# Designing a Minibinder for a Bacterial CRM Domain-Containing Protein

The target was a bacterial CRM domain-containing protein, or possibly one domain of it.

Target sequence: MDGLSPIERRKLKARAHALDPIIHLGEKGLTAAVIAEVDRALGAHELIKVRAGGLERHAREAALAEICARLDAQPVQHIGKVLVVYRKKPENS

Starting binder sequence: NNITRRERRRFRRIYRRIYREARRQGLYLDAEEVRLDFLYLMKQEDAEEVQKYLDDQVRKYLLQ

Computed backbone of the complex, before any changes:
Amino acid sequence: MDGLSPIERRKLKARAHALDPIIHLGEKGLTAAVIAEVDRALGAHELIKVRAGGLERHAREAALAEICARLDAQPVQHIGKVLVVYRKKPENS
Amino acid sequence: NNITRRERRRFRRIYRRIYREARRQGLYLDAEEVRLDFLYLMKQEDAEEVQKYLDDQVRKYLLQ
């Protein structure tokens, strides 16, 4: 379910380097409260980092996939214990 | 949690091979991404995650 082209993903990775994680997943992972917080963060920032240090690697991959499926977002990167997620805001008209 | 001095030397040696090979292939943007990712991971002081990242890059750039 990755809708980003390789070029688009590369540009988003570069933008993400300057960002700090603003959401932290605990050992309980993606609770309803966490998903709501990710949704709000994507609406505000489009590109965010989620620190998932409380999860093992396979659980981190699953969390990234679930965030993107549930929130109609695009996975940008899973690096170390951080997940980089993107959702373009609706355009003004 | 901590990366020892010996591990840092080993990780940097592997990283340099990957970086040089990516550039030799003309993949300059990919090489820059590897550099930024590697520096980020080294700052996190998590040897296991650095090793996993480097293993993936070795397969991608140094192995067929």
């Amino acid at each position: 379910m990755d809708g980003l082209s390789p070029i688009e993903r590369r540009k988003l990775k570069a933008r993400a380097h300057a960002l700090d994680p603003i959401i932290h997943l605990g050992e309980k992972g993606l609770t309803a409260a966490v998903i709501a917080e990710v949704d709000r963060a994507l609406g505000a920032h489009e590109l965010i980092k989620v620190r998932a240090g409380g999860l093992e690697r396979h659980a981190r991959e699953a969390a990234l996939a679930e965030i993107c499926a549930r929130l109609d977002a695009q996975p940008v990167q899973h690096i170390g214990k951080v997940l980089v997620v993107y959702r373009k805001k609706p355009e003004n008209s | 949690n901590n990366i020892t001095r010996r591990e840092r030397r080993r990780f940097r040696r592997i990283y340099r091979r990957i970086y040089r090979e990516a550039r030799r292939q003309g993949l300059y943007l990919d090489a820059e991404e590897v550099r930024l990712d590697f520096l980020y991971l080294m700052k996190q002081e998590d040897a296991e995650e650095v090793q996993k990242y480097l293993d993936d890059q070795v397969r991608k750039y140094l192995l067929q």

All structures and binding outcomes described here were predicted by computer rather than measured.

## 1. L29→E, D37→L and Y40→L

With L29→E, D37→L and Y40→L, the binder was predicted to bind far less tightly than the starting design, which remained the incumbent, or best design so far. All three positions lay in the binder's second helix. L29 had rested against target R10, and Y40 against target I79. D37 had also touched I79, while forming a salt bridge with target K13 and a hydrogen bond with target Q77. Leucine can make neither polar interaction, which may have mattered, but the variant could not be placed reliably on the target and no single substitution could be blamed.

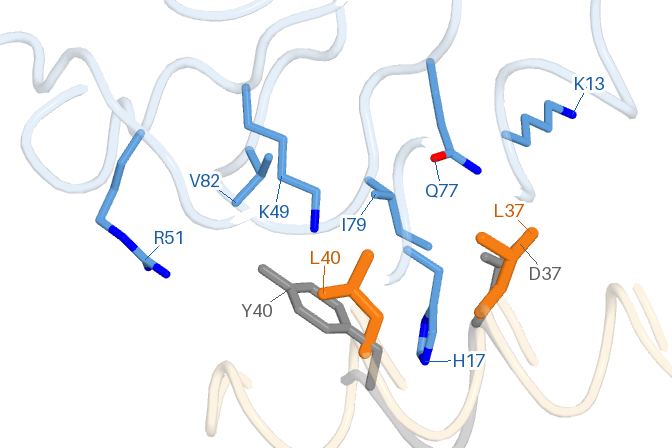
D37→L and Y40→L, with old side chains in gray, new ones in orange, and target residues including K13, Q77 and I79 in blue. The close-ups each come from a single predicted structure, whose polar contacts are dashed; the text follows the consensus of the predictions, so the two can differ.

## 2. L29→D, Y40→L and Q44→Y

The complex bearing L29→D, Y40→L and Q44→Y was predicted to be looser than the incumbent's. Binder Q44, late in the second helix, had only grazed target R51, whereas L29 and Y40 had lain against target R10 and I79. The variant's position was too uncertain to assign new contacts, and it was dropped. Like the first, it combined an acid at position 29 with the loss of the ring at 40, leaving both under suspicion.

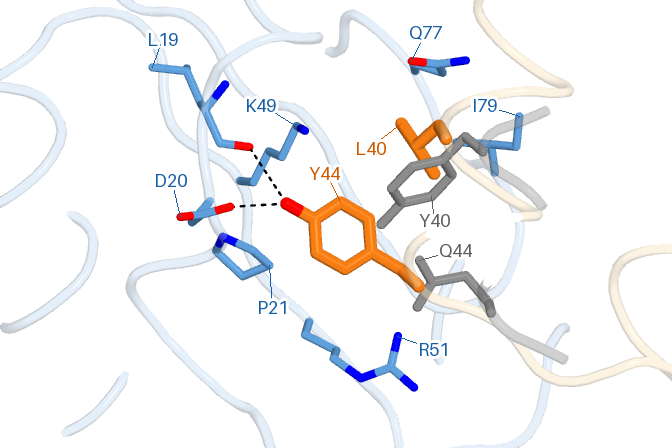
Q44→Y and Y40→L, shown with target residues including K49, R51 and I79.

## 3. E33→R

The predicted bottom line on E33→R was much poorer binding, and the incumbent stood. From the second helix, binder E33 had formed salt bridges with target R10 and K13, both on a helix. No dependable complex emerged with arginine. The likely reason was charge reversal, which would set a positive side chain against two others.

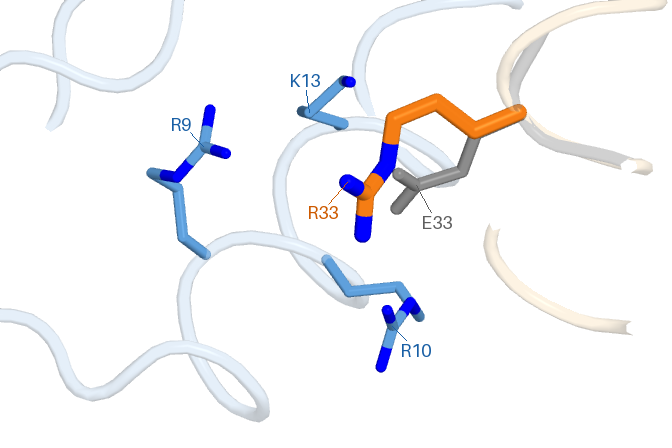
E33→R laid onto the earlier design's pose, with target R9, R10 and K13.

## 4. E33→D

There was reason to expect that E33→D would make binding stronger, and this variant became the incumbent. Aspartate, one methylene shorter than glutamate, kept the packing and salt bridge with target R10 but lost the bridge to K13. Elsewhere, binder Y40 gained contact with target K49 and V82, and binder Q44 formed a hydrogen bond to the backbone of target I79. The shorter acid may have let the helix settle differently while preserving its attraction to the basic patch.

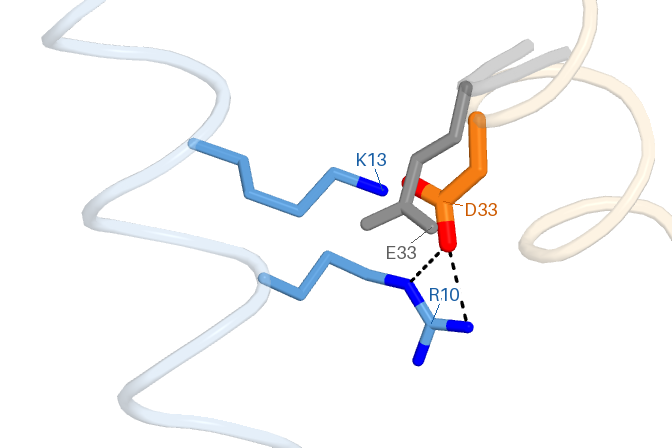
E33→D, shown with target R10 and K13.

## 5. L36→Y, Q44→H and Q57→K

The computed effect on affinity of L36→Y, Q44→H and Q57→K was beneficial, and all three were carried forward. In the second helix, Y36 leaned on target H17 as leucine had, and added a hydrogen bond to its backbone, something a leucine side chain cannot do. H44 gave up the glutamine's hydrogen bonds to the backbone of target I79 and K81 and merely brushed target R51. Binder position 57, in the third helix, had no lasting contact before or after.

Other contacts shifted too. Binder E45 gained a salt bridge with target R51 and packing against G80. The bridge to target K13 passed from binder D37 to D33, and Y40 lost touch with target K49 and V82. The gain could not be assigned to any one substitution.

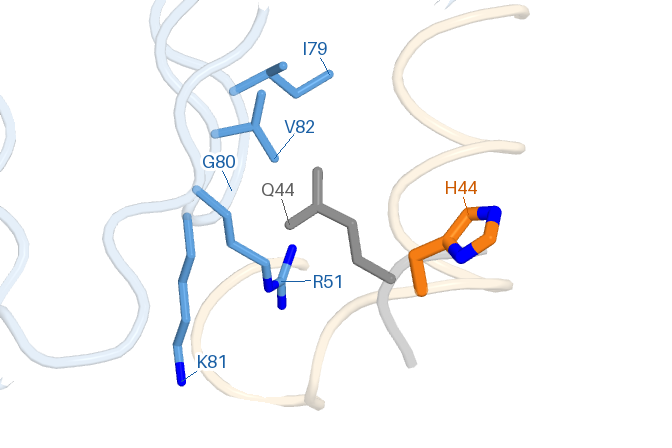
Q44→H, shown with target R51 and I79 through V82.

## 6. L29→A and D33→E

On this prediction, L29→A and D33→E would make binding stronger, so the variant became the incumbent. A29 stayed against target R10 and added a backbone hydrogen bond to it, perhaps because a small side chain allowed a closer approach. E33 kept the aspartate's salt bridges to target R10 and K13 and added packing against R10. Although this reversed an earlier favorable substitution, the surrounding sequence had changed, so it did not establish that either acid was always preferable.

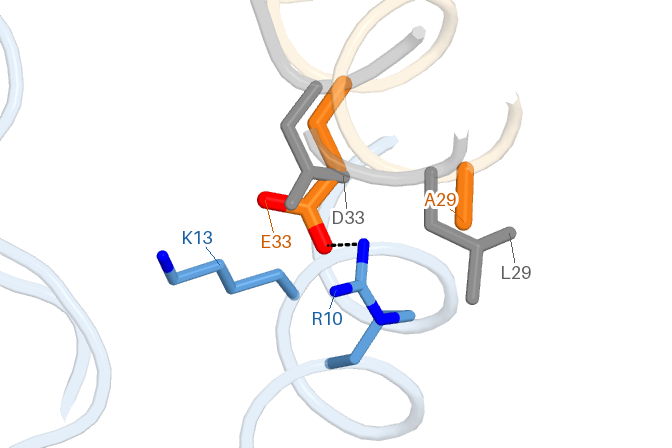
D33→E and L29→A, shown with target R10 and K13.

## 7. A29→E, D37→L and D46→E

With A29→E, D37→L and D46→E, the modelled binder appeared to bind far less tightly, and the variant was discarded. In the incumbent, A29 had contacted target R10, D37 had engaged target Q77 and I79, and the loop residue D46 had paired with target K81. The variant had no trustworthy placement. It shared E29 and L37 with the first variant, suggesting that one or both were poorly tolerated, although D46→E could also have contributed.

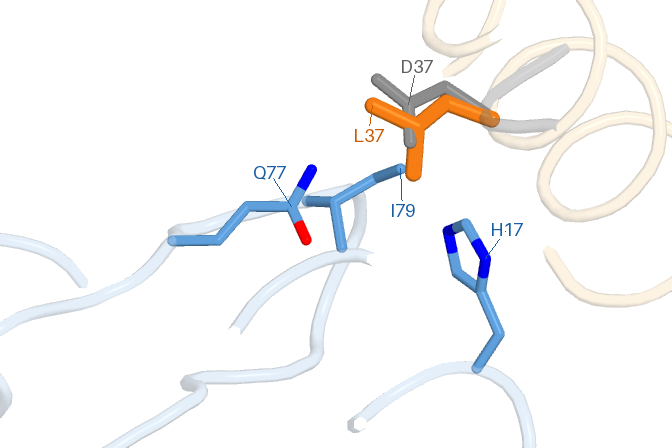
D37→L laid onto the earlier design's pose, with target H17, Q77 and I79.

## 8. L41→F

The complex bearing L41→F was predicted to be much looser than the incumbent's, so leucine stayed. L41, in the binder's second helix, had nestled against I79 on a target strand. Phenylalanine is also hydrophobic, yet it gave no well-defined complex. Its larger, rigid ring probably did not fit the space that leucine occupied.

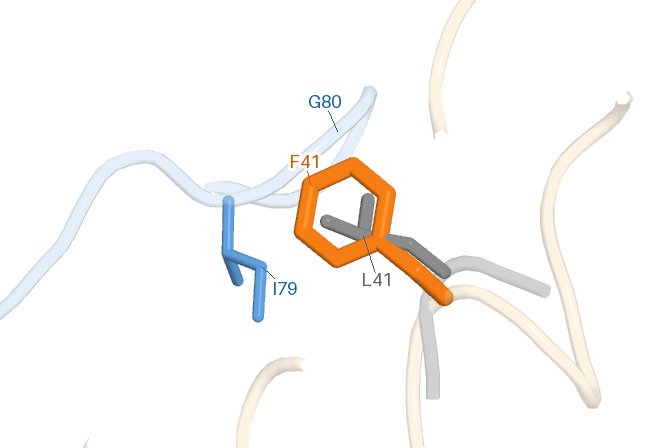
L41→F, shown with target I79 and G80.

## 9. E45→Y

For E45→Y, the computed verdict was far poorer binding, and the incumbent was kept. E45, in the loop between the binder's second and third helices, had formed a salt bridge with target R51, lain against target G80 and K81, and hydrogen-bonded to the K81 backbone. The tyrosine's contacts could not be established, but a bulky, neutral ring would forfeit the salt bridge and might fit poorly against the target's loop.

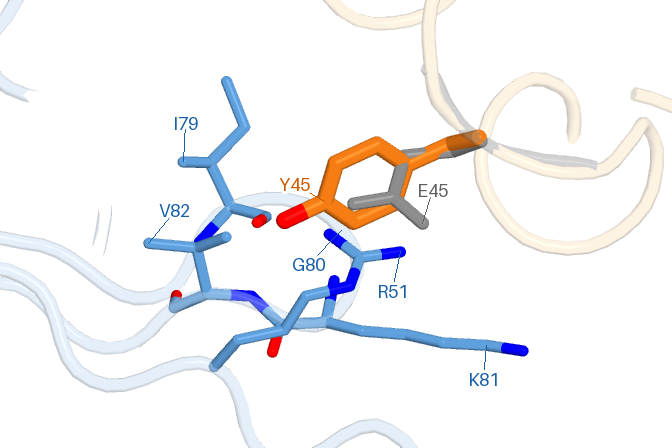
E45→Y laid onto the earlier design's pose, with target residues including R51, G80 and K81.

## 10. D30→G, Y36→I and E49→T

There was reason to expect that D30→G, Y36→I and E49→T would make binding much weaker, and none was retained. In the second helix, D30 had paired with target R10 and Y36 had rested on target H17. In the third, E49 had bridged target R57 and R60 and touched G80. The variant's binding arrangement was unresolved. Losing two acids and an aromatic ring plausibly cost contacts, and the replacements, especially glycine, may also have destabilized the helices.

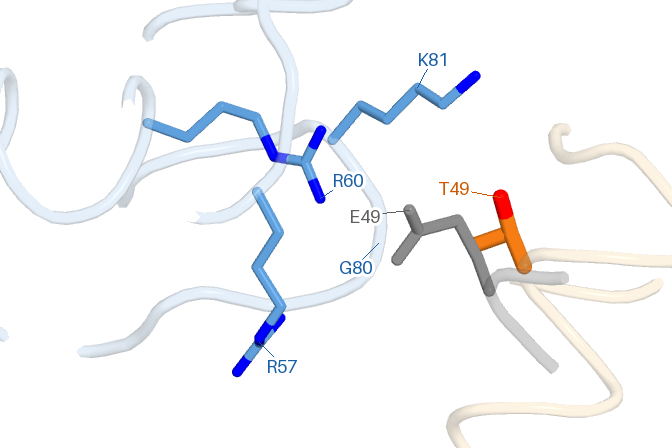
E49→T, shown with target R57, R60, G80 and K81.

## 11. L39→Q

The expected effect of L39→Q on affinity was essentially none, and the incumbent kept its leucine. Neither side chain at this second-helix position touched the target consistently, which probably explained the tolerance. Elsewhere, binder Y36 regained a hydrogen bond to the backbone of target H17, which had lapsed in the incumbent, while Y40 lost one it had been making to target R51.

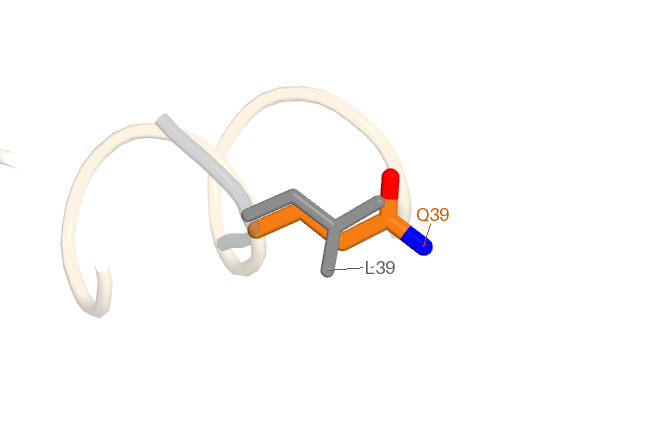
L39→Q, with no target residue near enough to be drawn.

## 12. A29→S and D37→A

On this prediction, A29→S and D37→A would make binding far weaker, so both were dropped. S29 still lay against target R10 but lacked the backbone hydrogen bond. A37 lost the hydrogen bond to target Q77 and scarcely reached I79, and binder K52 lost contact with target R57. Alanine seemed too short and nonpolar to stand in for aspartate. Every variant lacking D37 had fared much worse, although each had also altered position 29.

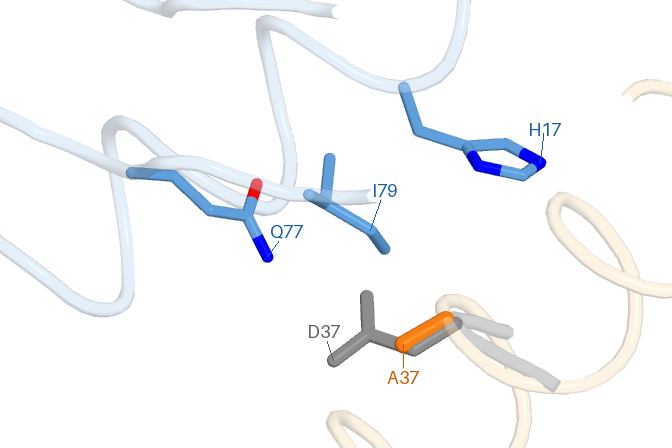
D37→A, shown with target H17, Q77 and I79.

## 13. Y40→F and E45→S

With Y40→F and E45→S, the binder was predicted to hold the target far less tightly, and the incumbent remained. Lacking a hydroxyl, F40 lost the hydrogen bond to target R51, though it kept contact with I79 and added V82. S45 only skimmed target G80, having lost the glutamate's interactions with R51 and K81. Together with the E45→Y result, this pointed toward position 45 without clearing Y40→F.

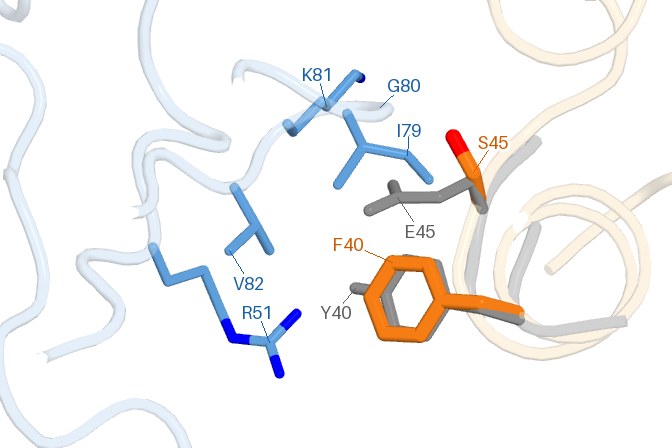
E45→S and Y40→F, shown with target R51 and I79 through V82.

## 14. E33→R

The predicted result of E33→R, now made in the current incumbent, was again far poorer binding, and glutamate was retained. The substitution removed the acid that paired with target R10 and K13, and left no credible docking arrangement. The intervening gains apparently could not offset a positive charge facing this basic patch.

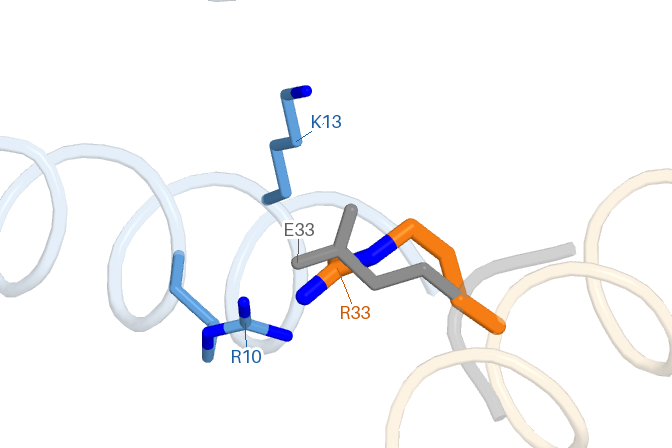
E33→R, shown with target R10 and K13.

## 15. E49→D

The complex bearing E49→D was predicted to be tighter, and this variant became the incumbent. Binder D49 kept the salt bridge to target R60 and the contact with G80, but exchanged target R57 for K81 as its other charged partner. The shorter side chain may have held the carboxylate in a better position beside the target's loop.

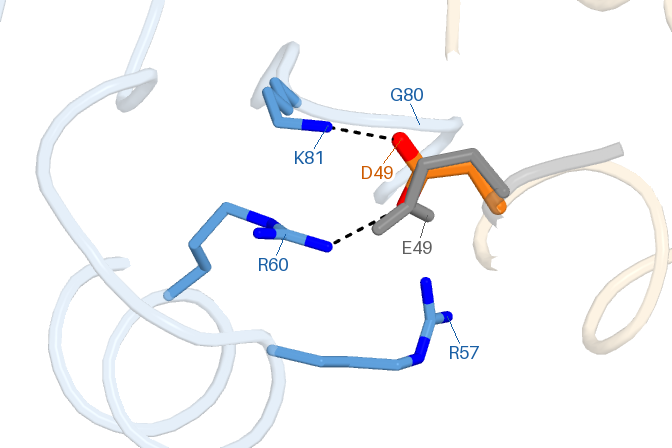
E49→D, shown with target R57, R60, G80 and K81.

## 16. D46→W

There was reason to expect that D46→W would make binding much weaker, and it was not adopted. D46 had formed a salt bridge from the binder's loop to target K81, which tryptophan hardly touched. Loss of that charge pair was a likely cause, although the large ring might also have disturbed the loop.

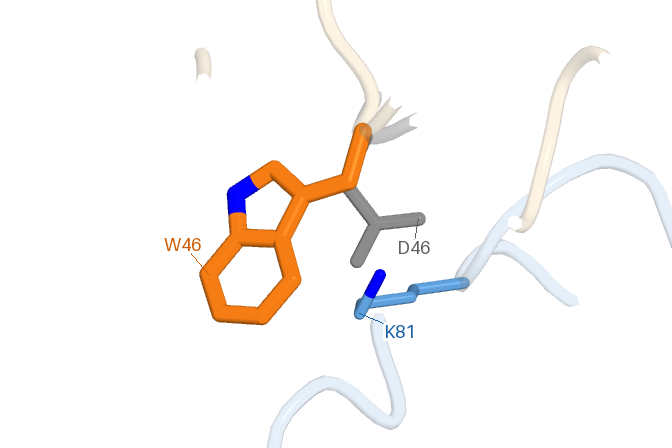
D46→W, shown with target K81.

## The final design

The best design was variant 15, which was predicted to bind far better than the starting design. It carried L29→A, L36→Y, Q44→H, E49→D and Q57→K, with position 33 restored to glutamate, and its interface was modelled with confidence.

Final binder sequence: NNITRRERRRFRRIYRRIYREARRQGLYADAEEVRYDFLYLMKHEDAEDVQKYLDDKVRKYLLQ

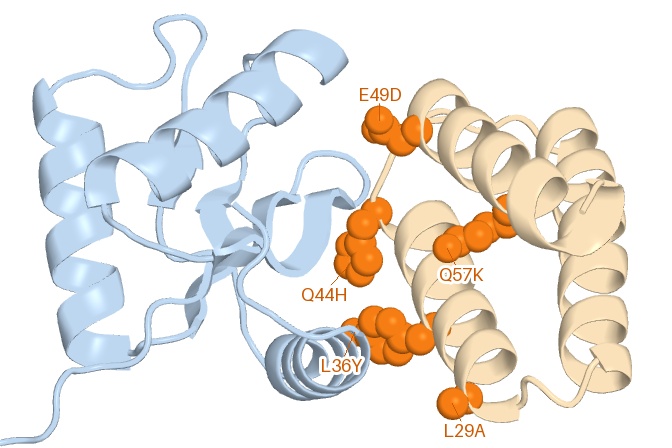
The whole final complex, with the target in pale blue, the binder in pale orange, and side chains that differ from the start as orange spheres.

## What the target wants from a binder

The predictions favored acidic side chains around a small hydrophobic contact. Binder position 33 suited either acid, facing target R10 and K13. Binder E45 paired with target R51 and lay along the G80–K81 loop, D46 paired with target K81, and aspartate outperformed glutamate at 49, where it reached target R60 and K81. Between these charged patches, binder D37, Y40 and L41 gathered around target I79, with D37 also hydrogen-bonding to target Q77. A small alanine at 29 against target R10 and a tyrosine at 36 against target H17 belonged to favored variants, though neither was tested alone.

The predictions most clearly disfavored a positive charge at binder position 33, a bulkier ring at 41, and aromatic replacements for the acids at 45 and 46. On the weaker evidence of combined substitutions, they also argued against placing an acid at 29 or giving up D37 or Y40.